# Recognition of a Winged Helix-Turn-Helix Regulator by a Nanobody: A Case Study in Interface Mutation

The target was a MarR family winged helix-turn-helix transcriptional regulator from Brevibacillus; the sequence shown may be one domain of it. Proteins of this family typically bind DNA and control transcription.

Target sequence: MPFPSDVLLAISKRMTDSSWEILQILKSKESLAILDLMALSQLKQSKFSTELARLDGAALIEQQKDPKDNRRIFVSINENGLAIMSYRS

The binder was a nanobody of 122 residues.

Starting nanobody: QVQLQESGGGSVQAGGSLKLSCAASGRDFSTIAMGWFRQAPGQDREFVATILSSGDPYYADSVKGRFTISRDNAKNTGYLQMNSLKPEDTAVYYCAAYVLDLDDGGALLRYWGQGTQVTVSS

Structure prediction before any mutation:
Amino acid sequence: MPFPSDVLLAISKRMTDSSWEILQILKSKESLAILDLMALSQLKQSKFSTELARLDGAALIEQQKDPKDNRRIFVSINENGLAIMSYRS
Amino acid sequence: QVQLQESGGGSVQAGGSLKLSCAASGRDFSTIAMGWFRQAPGQDREFVATILSSGDPYYADSVKGRFTISRDNAKNTGYLQMNSLKPEDTAVYYCAAYVLDLDDGGALLRYWGQGTQVTVSS
């Protein structure tokens, strides 16, 4: 069940252009290695880390470590991340 | 750490071609993403192309159809084939690599090469 609409609206007001673009990349790709996501974002590491933490803290994405290779972390958009996309103004 | 060494730059007439190489050392190439950026004098560094760990390429609009990024994981080397070069492609081209540094708490890092000059004469 996604968040209620008033919660999604409140979260959407705290999103930045960069956090929206990261979500759009993830919507297009379903799941990506975190380094591939950073490369596609064209952000410096510090900005990328900040924006990814914003999305994670808002519970819009999931991160999953590859159990066979801890150098691989996969990032995916969840149902709240998909739902919030319609709130982009 | 990752060290990146660009090569293949030089001078060419408009309409010509160059192929840049970026040799990476210090890390298994198959788990990293790579890219190319460029910087003309007095300008900010500009995205040119990236190739994901999957091999999927992405390009800036200004170079689509003219440039091709590729990688050879066995040689730990990325490439940028530049065709139909224009004077506005003149810049220092930098290779970038994207790495997860487990020794530094899993830090997400982007490493740069030293740059290679590309000059396109009209």

Residues are numbered sequentially along each chain as shown, not by an antibody scheme. All structures and binding outcomes described here were computed; none was measured.

The modelled site was a largely helical surface of the target. Its greasy part was formed by Ile34, Leu35, Met38, Ala39, Leu40 and Phe48. Charged and polar residues surrounded it: Lys29, Asp36, Gln42, Lys44, Gln45, Arg71 and Arg72. In the starting nanobody, Asp28 of CDR1 formed a salt bridge with the target's Arg71. In CDR2, Leu52 packed on Asp36 and Leu40, Ser53 hydrogen-bonded to Asp36, and Tyr58 hydrogen-bonded to Lys29. CDR3 supplied Tyr98, Leu100, Leu102 and Leu108 to the greasy surface and its edge, while Phe47 of the framework rested on Gln42.

Each candidate below carried one or two mutations and was compared with the incumbent, the best design up to that point. The starting nanobody was the first incumbent.

## 1. Ser30 and Ser53

The first candidate combined S30W in CDR1 with S53A in CDR2. Ser30 made only marginal contact with the target's Arg72. Ser53 hydrogen-bonded to the target's Asp36 through both its backbone and its side chain.

S30W with S53A versus the incumbent, in predicted binding: a large advantage to the incumbent, which was retained. The model gave no dependable placement for the variant, so its new contacts could not be read. Alanine has no hydroxyl with which to replace serine's side-chain hydrogen bond, which may have contributed, but the pair did not separate that loss from the effect of the bulky tryptophan.

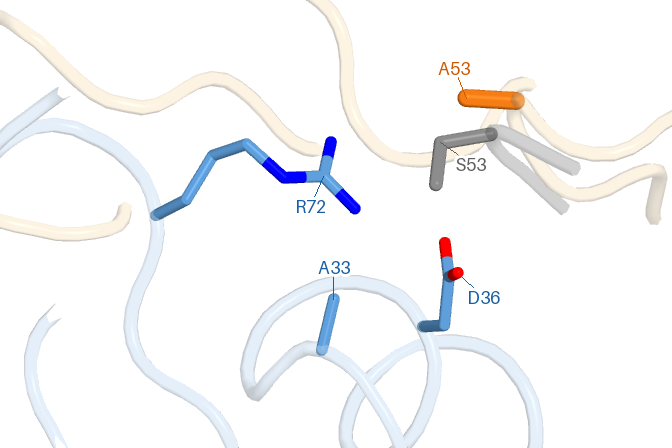
S53A in the binder, with the variant laid onto the earlier design's pose and the old side chain in gray, the new one in orange and the target's Ala33, Asp36 and Arg72 in blue. Each close-up shows one of several predicted models, with close polar atoms joined by dashes; some don't hold up in repeat predictions, and the text doesn't count them.

## 2. Arg110

The next candidate carried a single mutation, R110H, near the end of CDR3. Arg110 lay beside the target's Gln42, Leu43, Lys44 and Gln45, touching each of them only lightly.

Of the two, the incumbent and the R110H variant, the better predicted binder of the target was the incumbent, by a wide margin, and it stayed in place. No reliable pose emerged for the histidine variant. The size of the predicted loss was out of proportion to the light contacts of Arg110, and those contacts do not explain it.

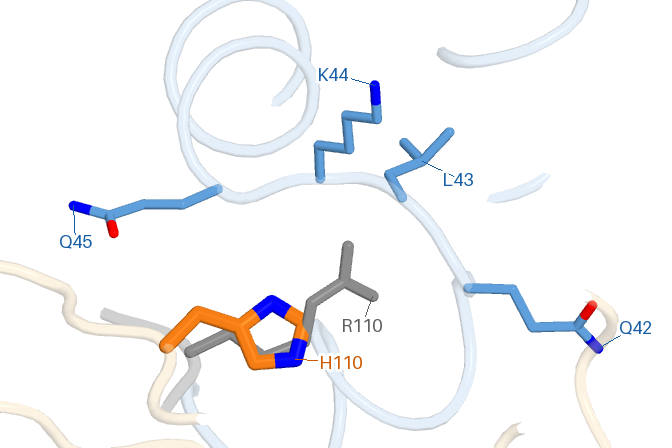
R110H in the binder, beside the target's Gln42, Leu43, Lys44 and Gln45.

## 3. Ser53 and Leu108

This candidate joined S53K in CDR2 to L108V in CDR3. Ser53 held its hydrogen bonds to the target's Asp36. Leu108 packed on the target's Ile34, Met38 and Phe48, in the greasy part of the site.

It was binding to the target that was assessed, and the S53K, L108V variant was predicted to bind far less strongly than the incumbent, which was kept. The variant's position on the target could not be modelled with confidence. Lysine has the charge to attract Asp36, so charge alone would not have forecast this result. Valine is smaller than leucine and may have filled the greasy surface less well, though the pair leaves that unresolved.

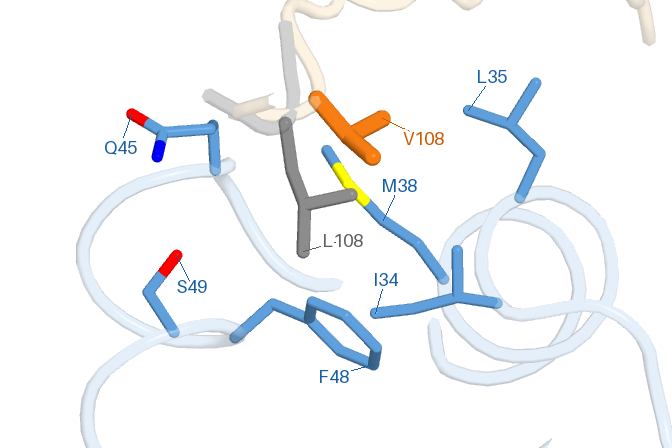
L108V in the binder, facing the target's Ile34, Leu35, Met38, Gln45, Phe48 and Ser49.

## 4. Asp104 and Leu108

Two CDR3 mutations came together here, D104E and L108P. Asp104 had no steady contact with the target. Leu108 packed on the target's Ile34, Met38 and Phe48.

Judged against the incumbent, D104E with L108P was predicted to confer improved binding to the target, and the variant became the new incumbent. Pro108 kept its packing on Met38 and Phe48 but not on Ile34, while the neighbouring Leu109 now packed on the target's Gln45. Glu104, like Asp104, made no steady contact. Proline's rigidity may have helped to hold the loop in a suitable shape, although the two mutations were not tested apart.

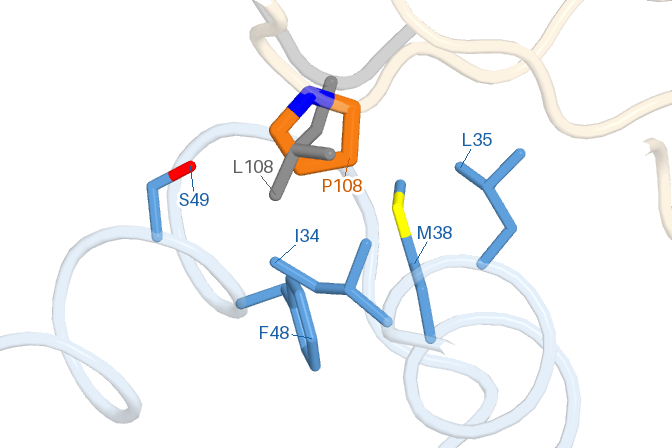
L108P in the binder, facing the target's Ile34, Leu35, Met38, Phe48 and Ser49.

## 5. Asp28

The candidate carried D28S in CDR1. Asp28 formed a salt bridge with the target's Arg71.

D28S versus the incumbent, in predicted binding: an advantage to the incumbent, which was carried forward unchanged. Ser28 made no steady contact with the target. Elsewhere, Pro108 gained packing on Ile34 and Arg110 gained packing on Lys44, but these did not offset the predicted loss. The likely reason is charge: serine is neutral and cannot form a salt bridge with Arg71.

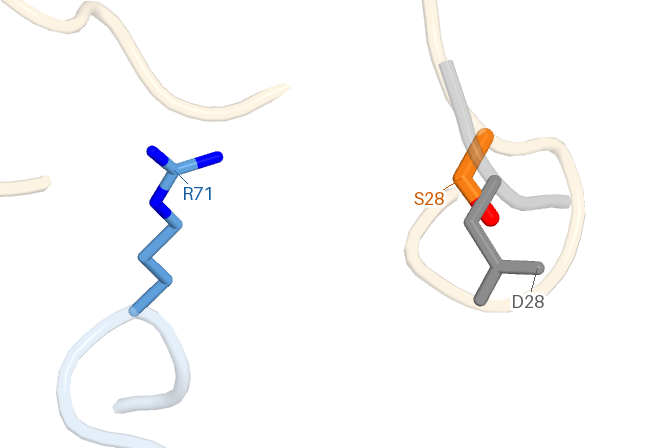
D28S in the binder, opposite the target's Arg71.

## 6. Thr31 and Pro108

T31S in CDR1 was paired with P108A in CDR3. Thr31 packed on the target's Arg71, and Pro108 on Met38 and Phe48.

Of the incumbent and the T31S, P108A variant, the better predicted binder of the target was the incumbent, and it remained the reference. Ser31 touched Arg71 and Leu35 only lightly, and Ala108 retained Phe48 but not Met38. Both replacements were smaller than the residues they displaced, so reduced packing is a reasonable inference, with the share of each left open.

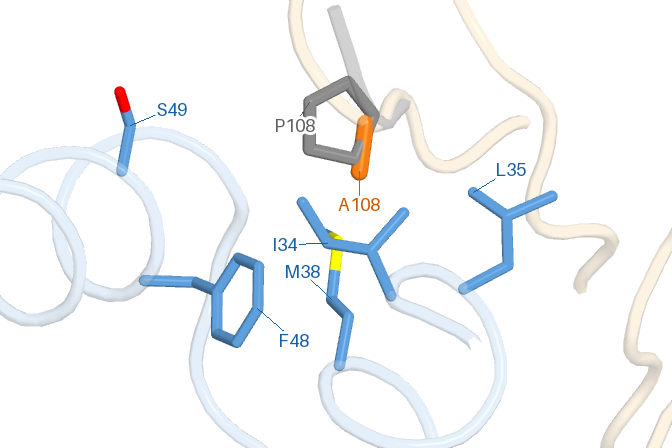
P108A in the binder, facing the target's Ile34, Leu35, Met38, Phe48 and Ser49.

## 7. Tyr98

A single mutation, Y98K, was made in CDR3. Tyr98 packed on the target's Leu35, Met38 and Ala39, all of them nonpolar.

The assessment again concerned binding to the target, and the Y98K variant was predicted to bind far less strongly than the incumbent, which was retained. No trustworthy pose was obtained. Lysine exchanges an aromatic ring for a flexible, charged chain, which probably suits a greasy surface poorly.

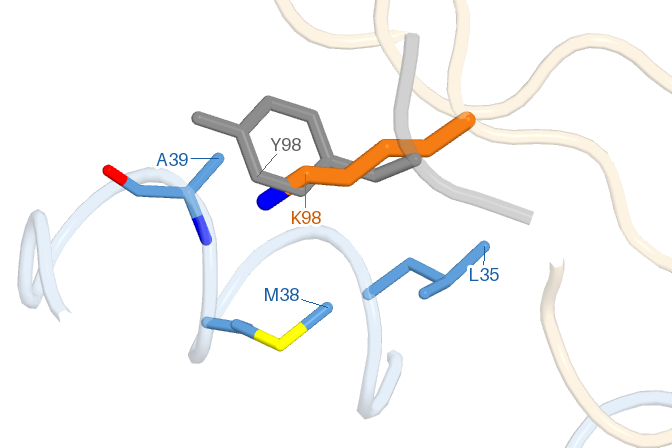
Y98K in the binder, facing the target's Leu35, Met38 and Ala39.

## 8. Tyr98 and Pro108

This candidate combined Y98D with P108L, both in CDR3. Tyr98 covered the target's Leu35, Met38 and Ala39, while Pro108 packed on Met38 and Phe48. The second mutation restored the leucine of the starting nanobody.

Judged against the incumbent, Y98D with P108L was predicted to confer greatly diminished binding to the target, and the incumbent was unchanged. The model could not settle on a placement for the variant. Aspartate is small and charged, a probable mismatch for the nonpolar residues beneath Tyr98, but the pair did not isolate its effect.

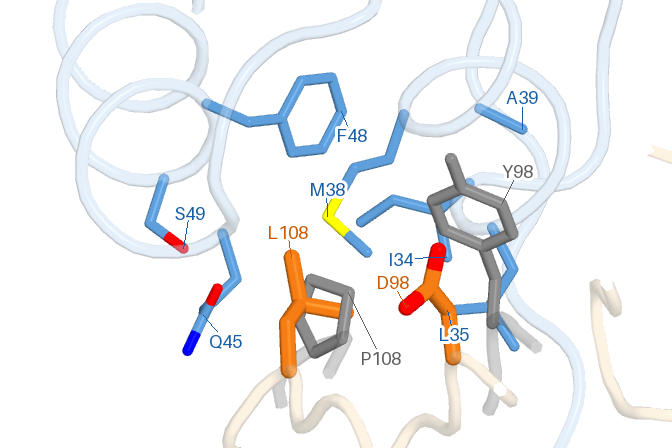
Y98D and P108L in the binder, with the target's Ile34, Leu35, Met38, Ala39, Gln45, Phe48 and Ser49.

## 9. Leu52 and Leu109

L52R in CDR2 was introduced with L109Y in CDR3. Leu52 packed on the target's Asp36 and Leu40, and Leu109 on Gln45.

L52R with L109Y versus the incumbent, in predicted binding: a large advantage to the incumbent, which was kept. Arg52 still packed on Asp36 but no longer on Leu40, and Tyr109 remained against Gln45. The hydrogen bond from Tyr58 to Lys29 and the packing of Leu100 on Arg71 were also lost. Replacing a greasy side chain with a charged one beside Leu40 may have been part of the cause.

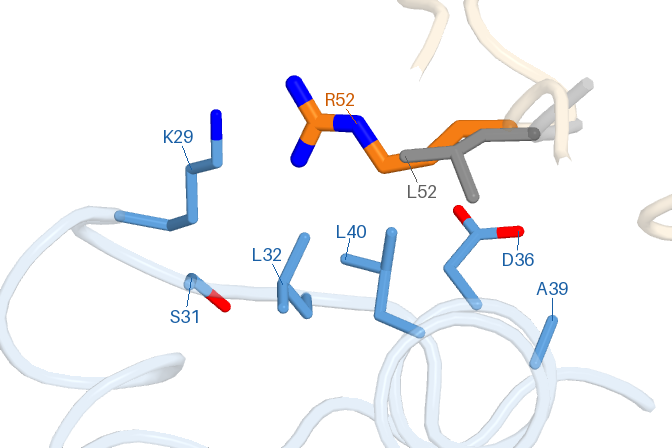
L52R in the binder, with the target's Lys29, Ser31, Leu32, Asp36, Ala39 and Leu40.

## 10. Val99 and Pro108

V99W and P108F were placed together in CDR3. Val99 only grazed the target's Leu35, whereas Pro108 packed on Met38 and Phe48.

Of the two, the incumbent and the V99W, P108F variant, the incumbent was the better predicted binder of the target, and it was retained. Phe108 reached more of the target than proline had, packing on Ile34, Met38, Phe48, Ser49 and Leu52, and Ser53 gained a hydrogen bond to Arg72. Trp99 still only grazed Leu35. Meanwhile, Tyr98 lost its packing on Leu35, and Leu100 lost Arg71 and Ile73. The added bulk may have displaced these neighbours.

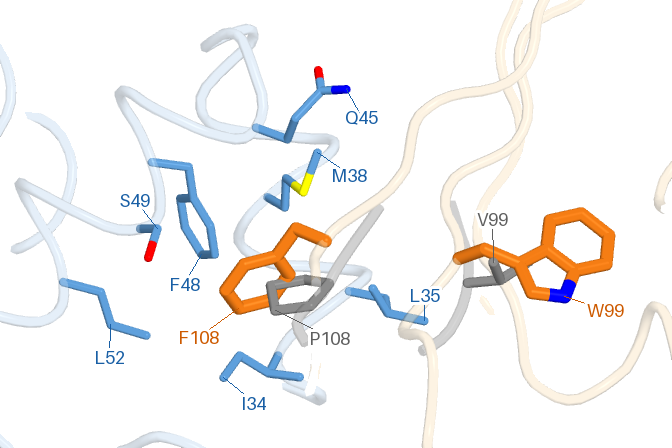
V99W and P108F in the binder, with the target's Ile34, Leu35, Met38, Gln45, Phe48, Ser49 and Leu52.

## 11. Leu52 and Ser53

Two adjacent CDR2 residues were changed, by L52T and S53R. Leu52 packed on the target's Asp36 and Leu40; Ser53 hydrogen-bonded to Asp36 through its backbone and side chain.

Binding to the target was what was assessed, and the L52T, S53R variant was predicted to bind far less strongly than the incumbent, which stayed in place. Its pose was too uncertain for contacts to be assigned. Threonine is smaller and more polar than leucine, which may have weakened the packing on Leu40, but the contribution of Arg53 cannot be separated.

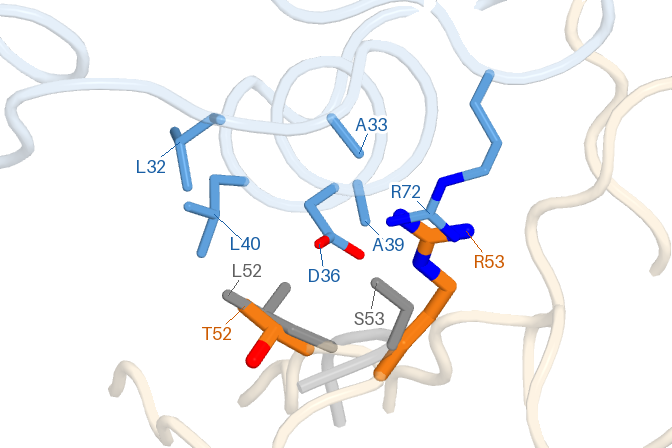
L52T and S53R in the binder, with the target's Leu32, Ala33, Asp36, Ala39, Leu40 and Arg72.

## 12. Ser54 and Tyr58

The candidate carried S54N and Y58R in CDR2. Ser54 lay at the margin of the target's Asp36. Tyr58 hydrogen-bonded to Lys29 and packed on Leu40.

Judged against the incumbent, S54N with Y58R was predicted to confer greatly diminished binding to the target, and the incumbent was carried forward. Asn54 remained marginal to Asp36. Arg58 still packed on Leu40, but the hydrogen bond to Lys29 was gone. Arginine and lysine are both positively charged, so repulsion between them is a plausible contributor.

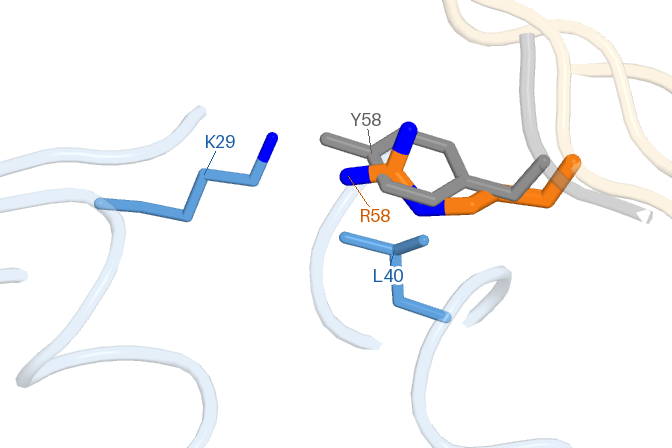
Y58R in the binder, beside the target's Lys29 and Leu40.

## 13. Ile32 and Leu109

I32Y in CDR1 was combined with L109S in CDR3. Ile32 lightly touched the target's Leu35, and Leu109 packed on Gln45.

I32Y with L109S versus the incumbent, in predicted binding: an advantage to the variant, which became the new incumbent. Ser109 hydrogen-bonded to Gln45, while Tyr32 touched Leu35 as lightly as isoleucine had. Pro108 exchanged its packing on Met38 for packing on Ile34. A polar serine probably suits a polar glutamine better than leucine does, although the gain belongs to the pair.

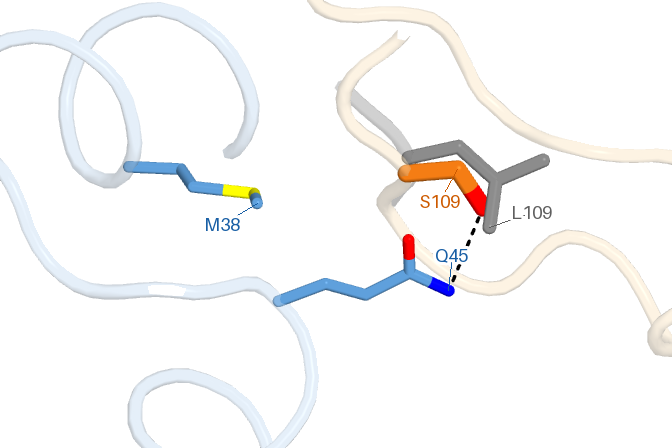
L109S in the binder, beside the target's Met38 and Gln45.

## 14. Ser53 and Tyr58

S53L and Y58W were made together in CDR2. Ser53 hydrogen-bonded to the target's Asp36 and, in this incumbent, also to Arg72. Tyr58 hydrogen-bonded to Lys29 and packed on Leu40.

Of the incumbent and the S53L, Y58W variant, the better predicted binder of the target was the incumbent, by a wide margin, and it was retained. Leu53 kept the backbone hydrogen bond to Asp36 but not the side-chain bonds. Trp58 packed on Lys29 and Leu40 without the hydrogen bond. Some packing was gained elsewhere, yet Asp28 lost its salt bridge with Arg71. Loss of polar and charged pairing is the likeliest common thread.

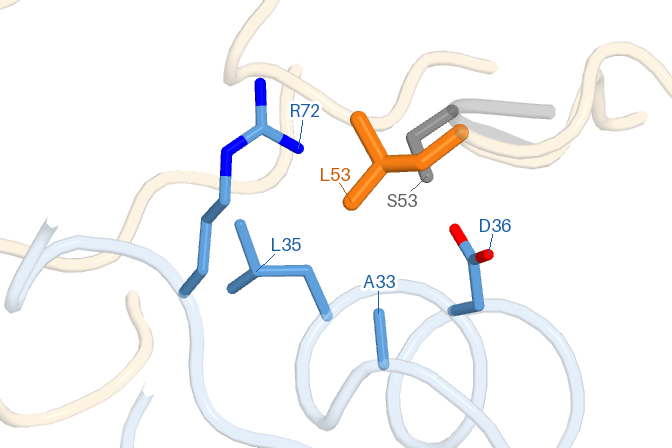
S53L in the binder, with the target's Ala33, Leu35, Asp36 and Arg72.

## 15. Ser30

This candidate carried S30D alone, in CDR1. Ser30 only brushed against the target's Arg72.

The S30D variant was assessed for binding to the target and was predicted to bind more strongly than the incumbent, which it replaced. Asp30 formed salt bridges with both Arg71 and Arg72, and its backbone hydrogen-bonded to Arg72. Thr31 gained packing on Arg71, while Leu100 lost its contact with Ile73. Here the mutation stood alone, and the inference is simple: a negative charge was well matched to two arginines.

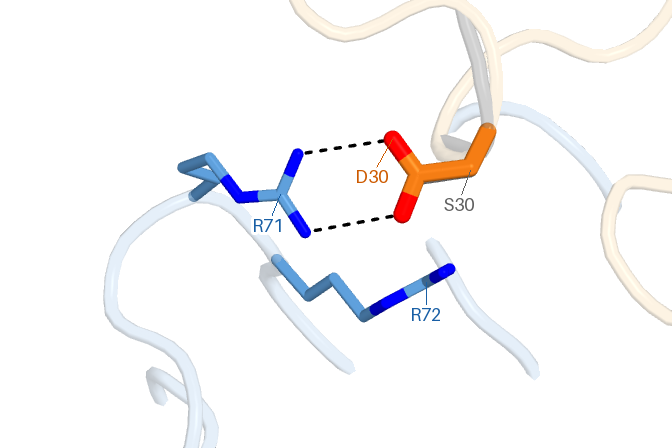
S30D in the binder, opposite the target's Arg71 and Arg72.

## 16. Tyr98 and Ser109

Y98D was combined with S109G in CDR3. Tyr98 packed on the target's Leu35, Met38 and Ala39, and Ser109 hydrogen-bonded to Gln45.

Judged against the incumbent, Y98D with S109G was predicted to confer greatly diminished binding to the target, so the incumbent was kept. The whole pose shifted. Asp98 still touched Leu35 and Met38 but not Ala39, and Gly109 met Gln45 and Met38 only lightly. Glycine has no side chain to hydrogen-bond, and aspartate lacks tyrosine's ring; either loss could have contributed.

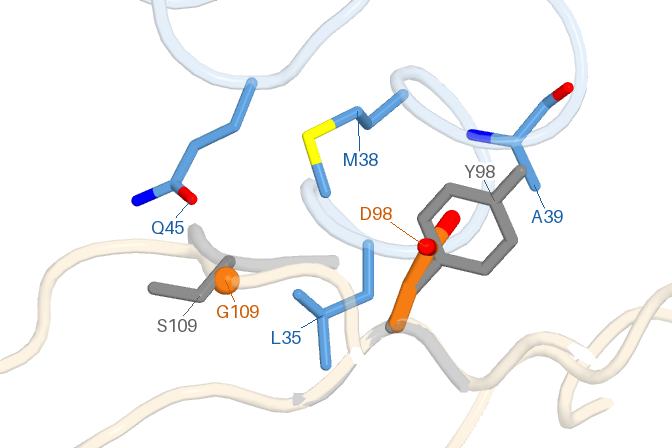
Y98D and S109G in the binder, with the target's Leu35, Met38, Ala39 and Gln45.

## 17. Thr31 and Leu100

T31N in CDR1 was paired with L100G in CDR3. Thr31 packed on the target's Arg71 and Arg72, and Leu100 on Leu35.

T31N with L100G versus the incumbent, in predicted binding: an advantage to the incumbent, which remained in place. Asn31 kept only Arg72, and Gly100 barely reached Leu35. Asp30 lost its salt bridges with both arginines and its backbone hydrogen bond. Glycine offers almost nothing to pack, but the loss around Asp30 may have mattered as much.

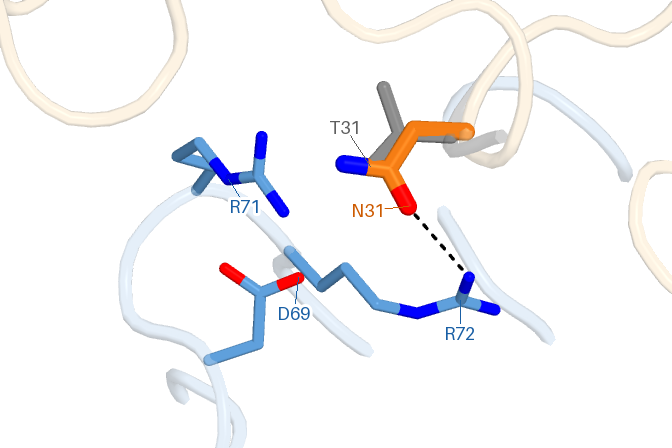
T31N in the binder, with the target's Asp69, Arg71 and Arg72.

## 18. Tyr58 and Val99

Y58I in CDR2 was joined to V99P in CDR3. Tyr58 hydrogen-bonded to the target's Lys29 and packed on Leu40, while Val99 sat lightly against Leu35.

Of the two, the incumbent and the Y58I, V99P variant, the incumbent was the better predicted binder of the target, by a wide margin, and it was retained. Ile58 still packed on Leu40, but isoleucine cannot form a side-chain hydrogen bond, and the link to Lys29 was lost. Pro99 made only light contacts. The salt bridge from Asp30 to Arg72 and the packing of Phe47 on Gln42 also disappeared, so the cause cannot be assigned to one position.

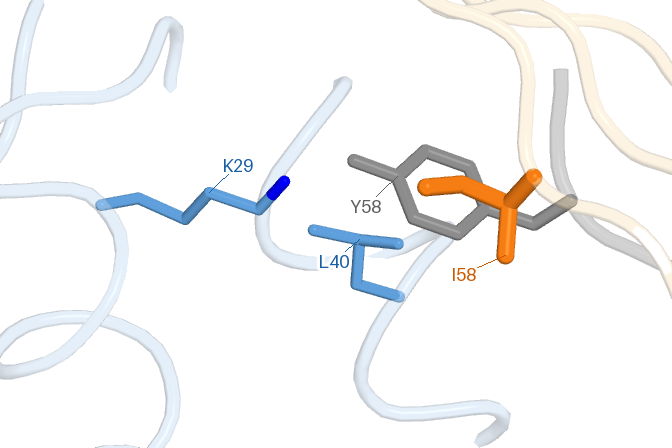
Y58I in the binder, beside the target's Lys29 and Leu40.

## The final design

The overall best was the variant that S30D had produced. It differed from the starting nanobody by S30D, I32Y, D104E, L108P and L109S, and was predicted to bind far better than that nanobody.

Final nanobody: QVQLQESGGGSVQAGGSLKLSCAASGRDFDTYAMGWFRQAPGQDREFVATILSSGDPYYADSVKGRFTISRDNAKNTGYLQMNSLKPEDTAVYYCAAYVLDLDEGGAPSRYWGQGTQVTVSS

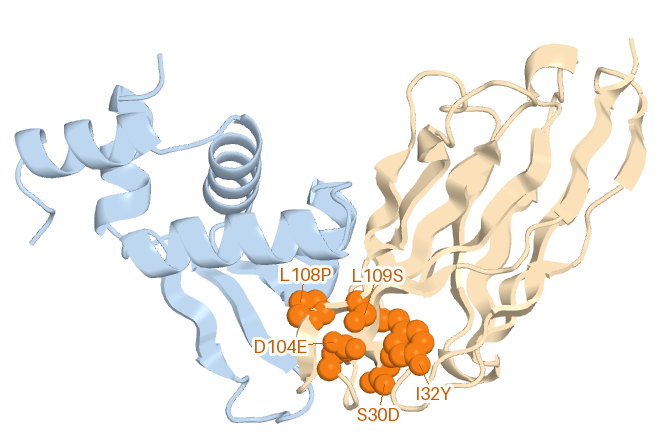
The whole final complex, with the target in pale blue, the binder in pale orange and the side chains that differ from the start as orange spheres.

## What this target wants from a binder

The predictions favored negative charge in CDR1 opposite the target's Arg71 and Arg72. The evidence was clearest here, because S30D and D28S were each tested alone: gaining an aspartate at position 30 helped, and losing the one at 28 hurt.

In CDR2, they favored a greasy side chain at 52 over Leu40, a small hydrogen-bonding serine at 53 beside Asp36, and tyrosine at 58, which both packed on Leu40 and hydrogen-bonded to Lys29. Every replacement tried at these positions fared far worse, but always with a second mutation, so these preferences are less certain.

In CDR3, an aromatic residue at 98 was favored over Leu35, Met38 and Ala39. Lysine failed there in the predictions when tested alone, and aspartate did so in two pairs. Arg110 also appeared worth keeping, for reasons its contacts did not reveal. Proline at 108 and serine at 109 each arrived in a favorable pair; alanine, leucine and phenylalanine in place of that proline came only in unfavorable ones, as did glycine in place of that serine.

What the predictions advise avoiding is charge over the greasy patch, loss of the polar partners of Asp36 and Lys29, and added bulk judged only by the contacts it gains. Phe108 touched more of the target than proline did, yet its variant was still predicted to bind less well.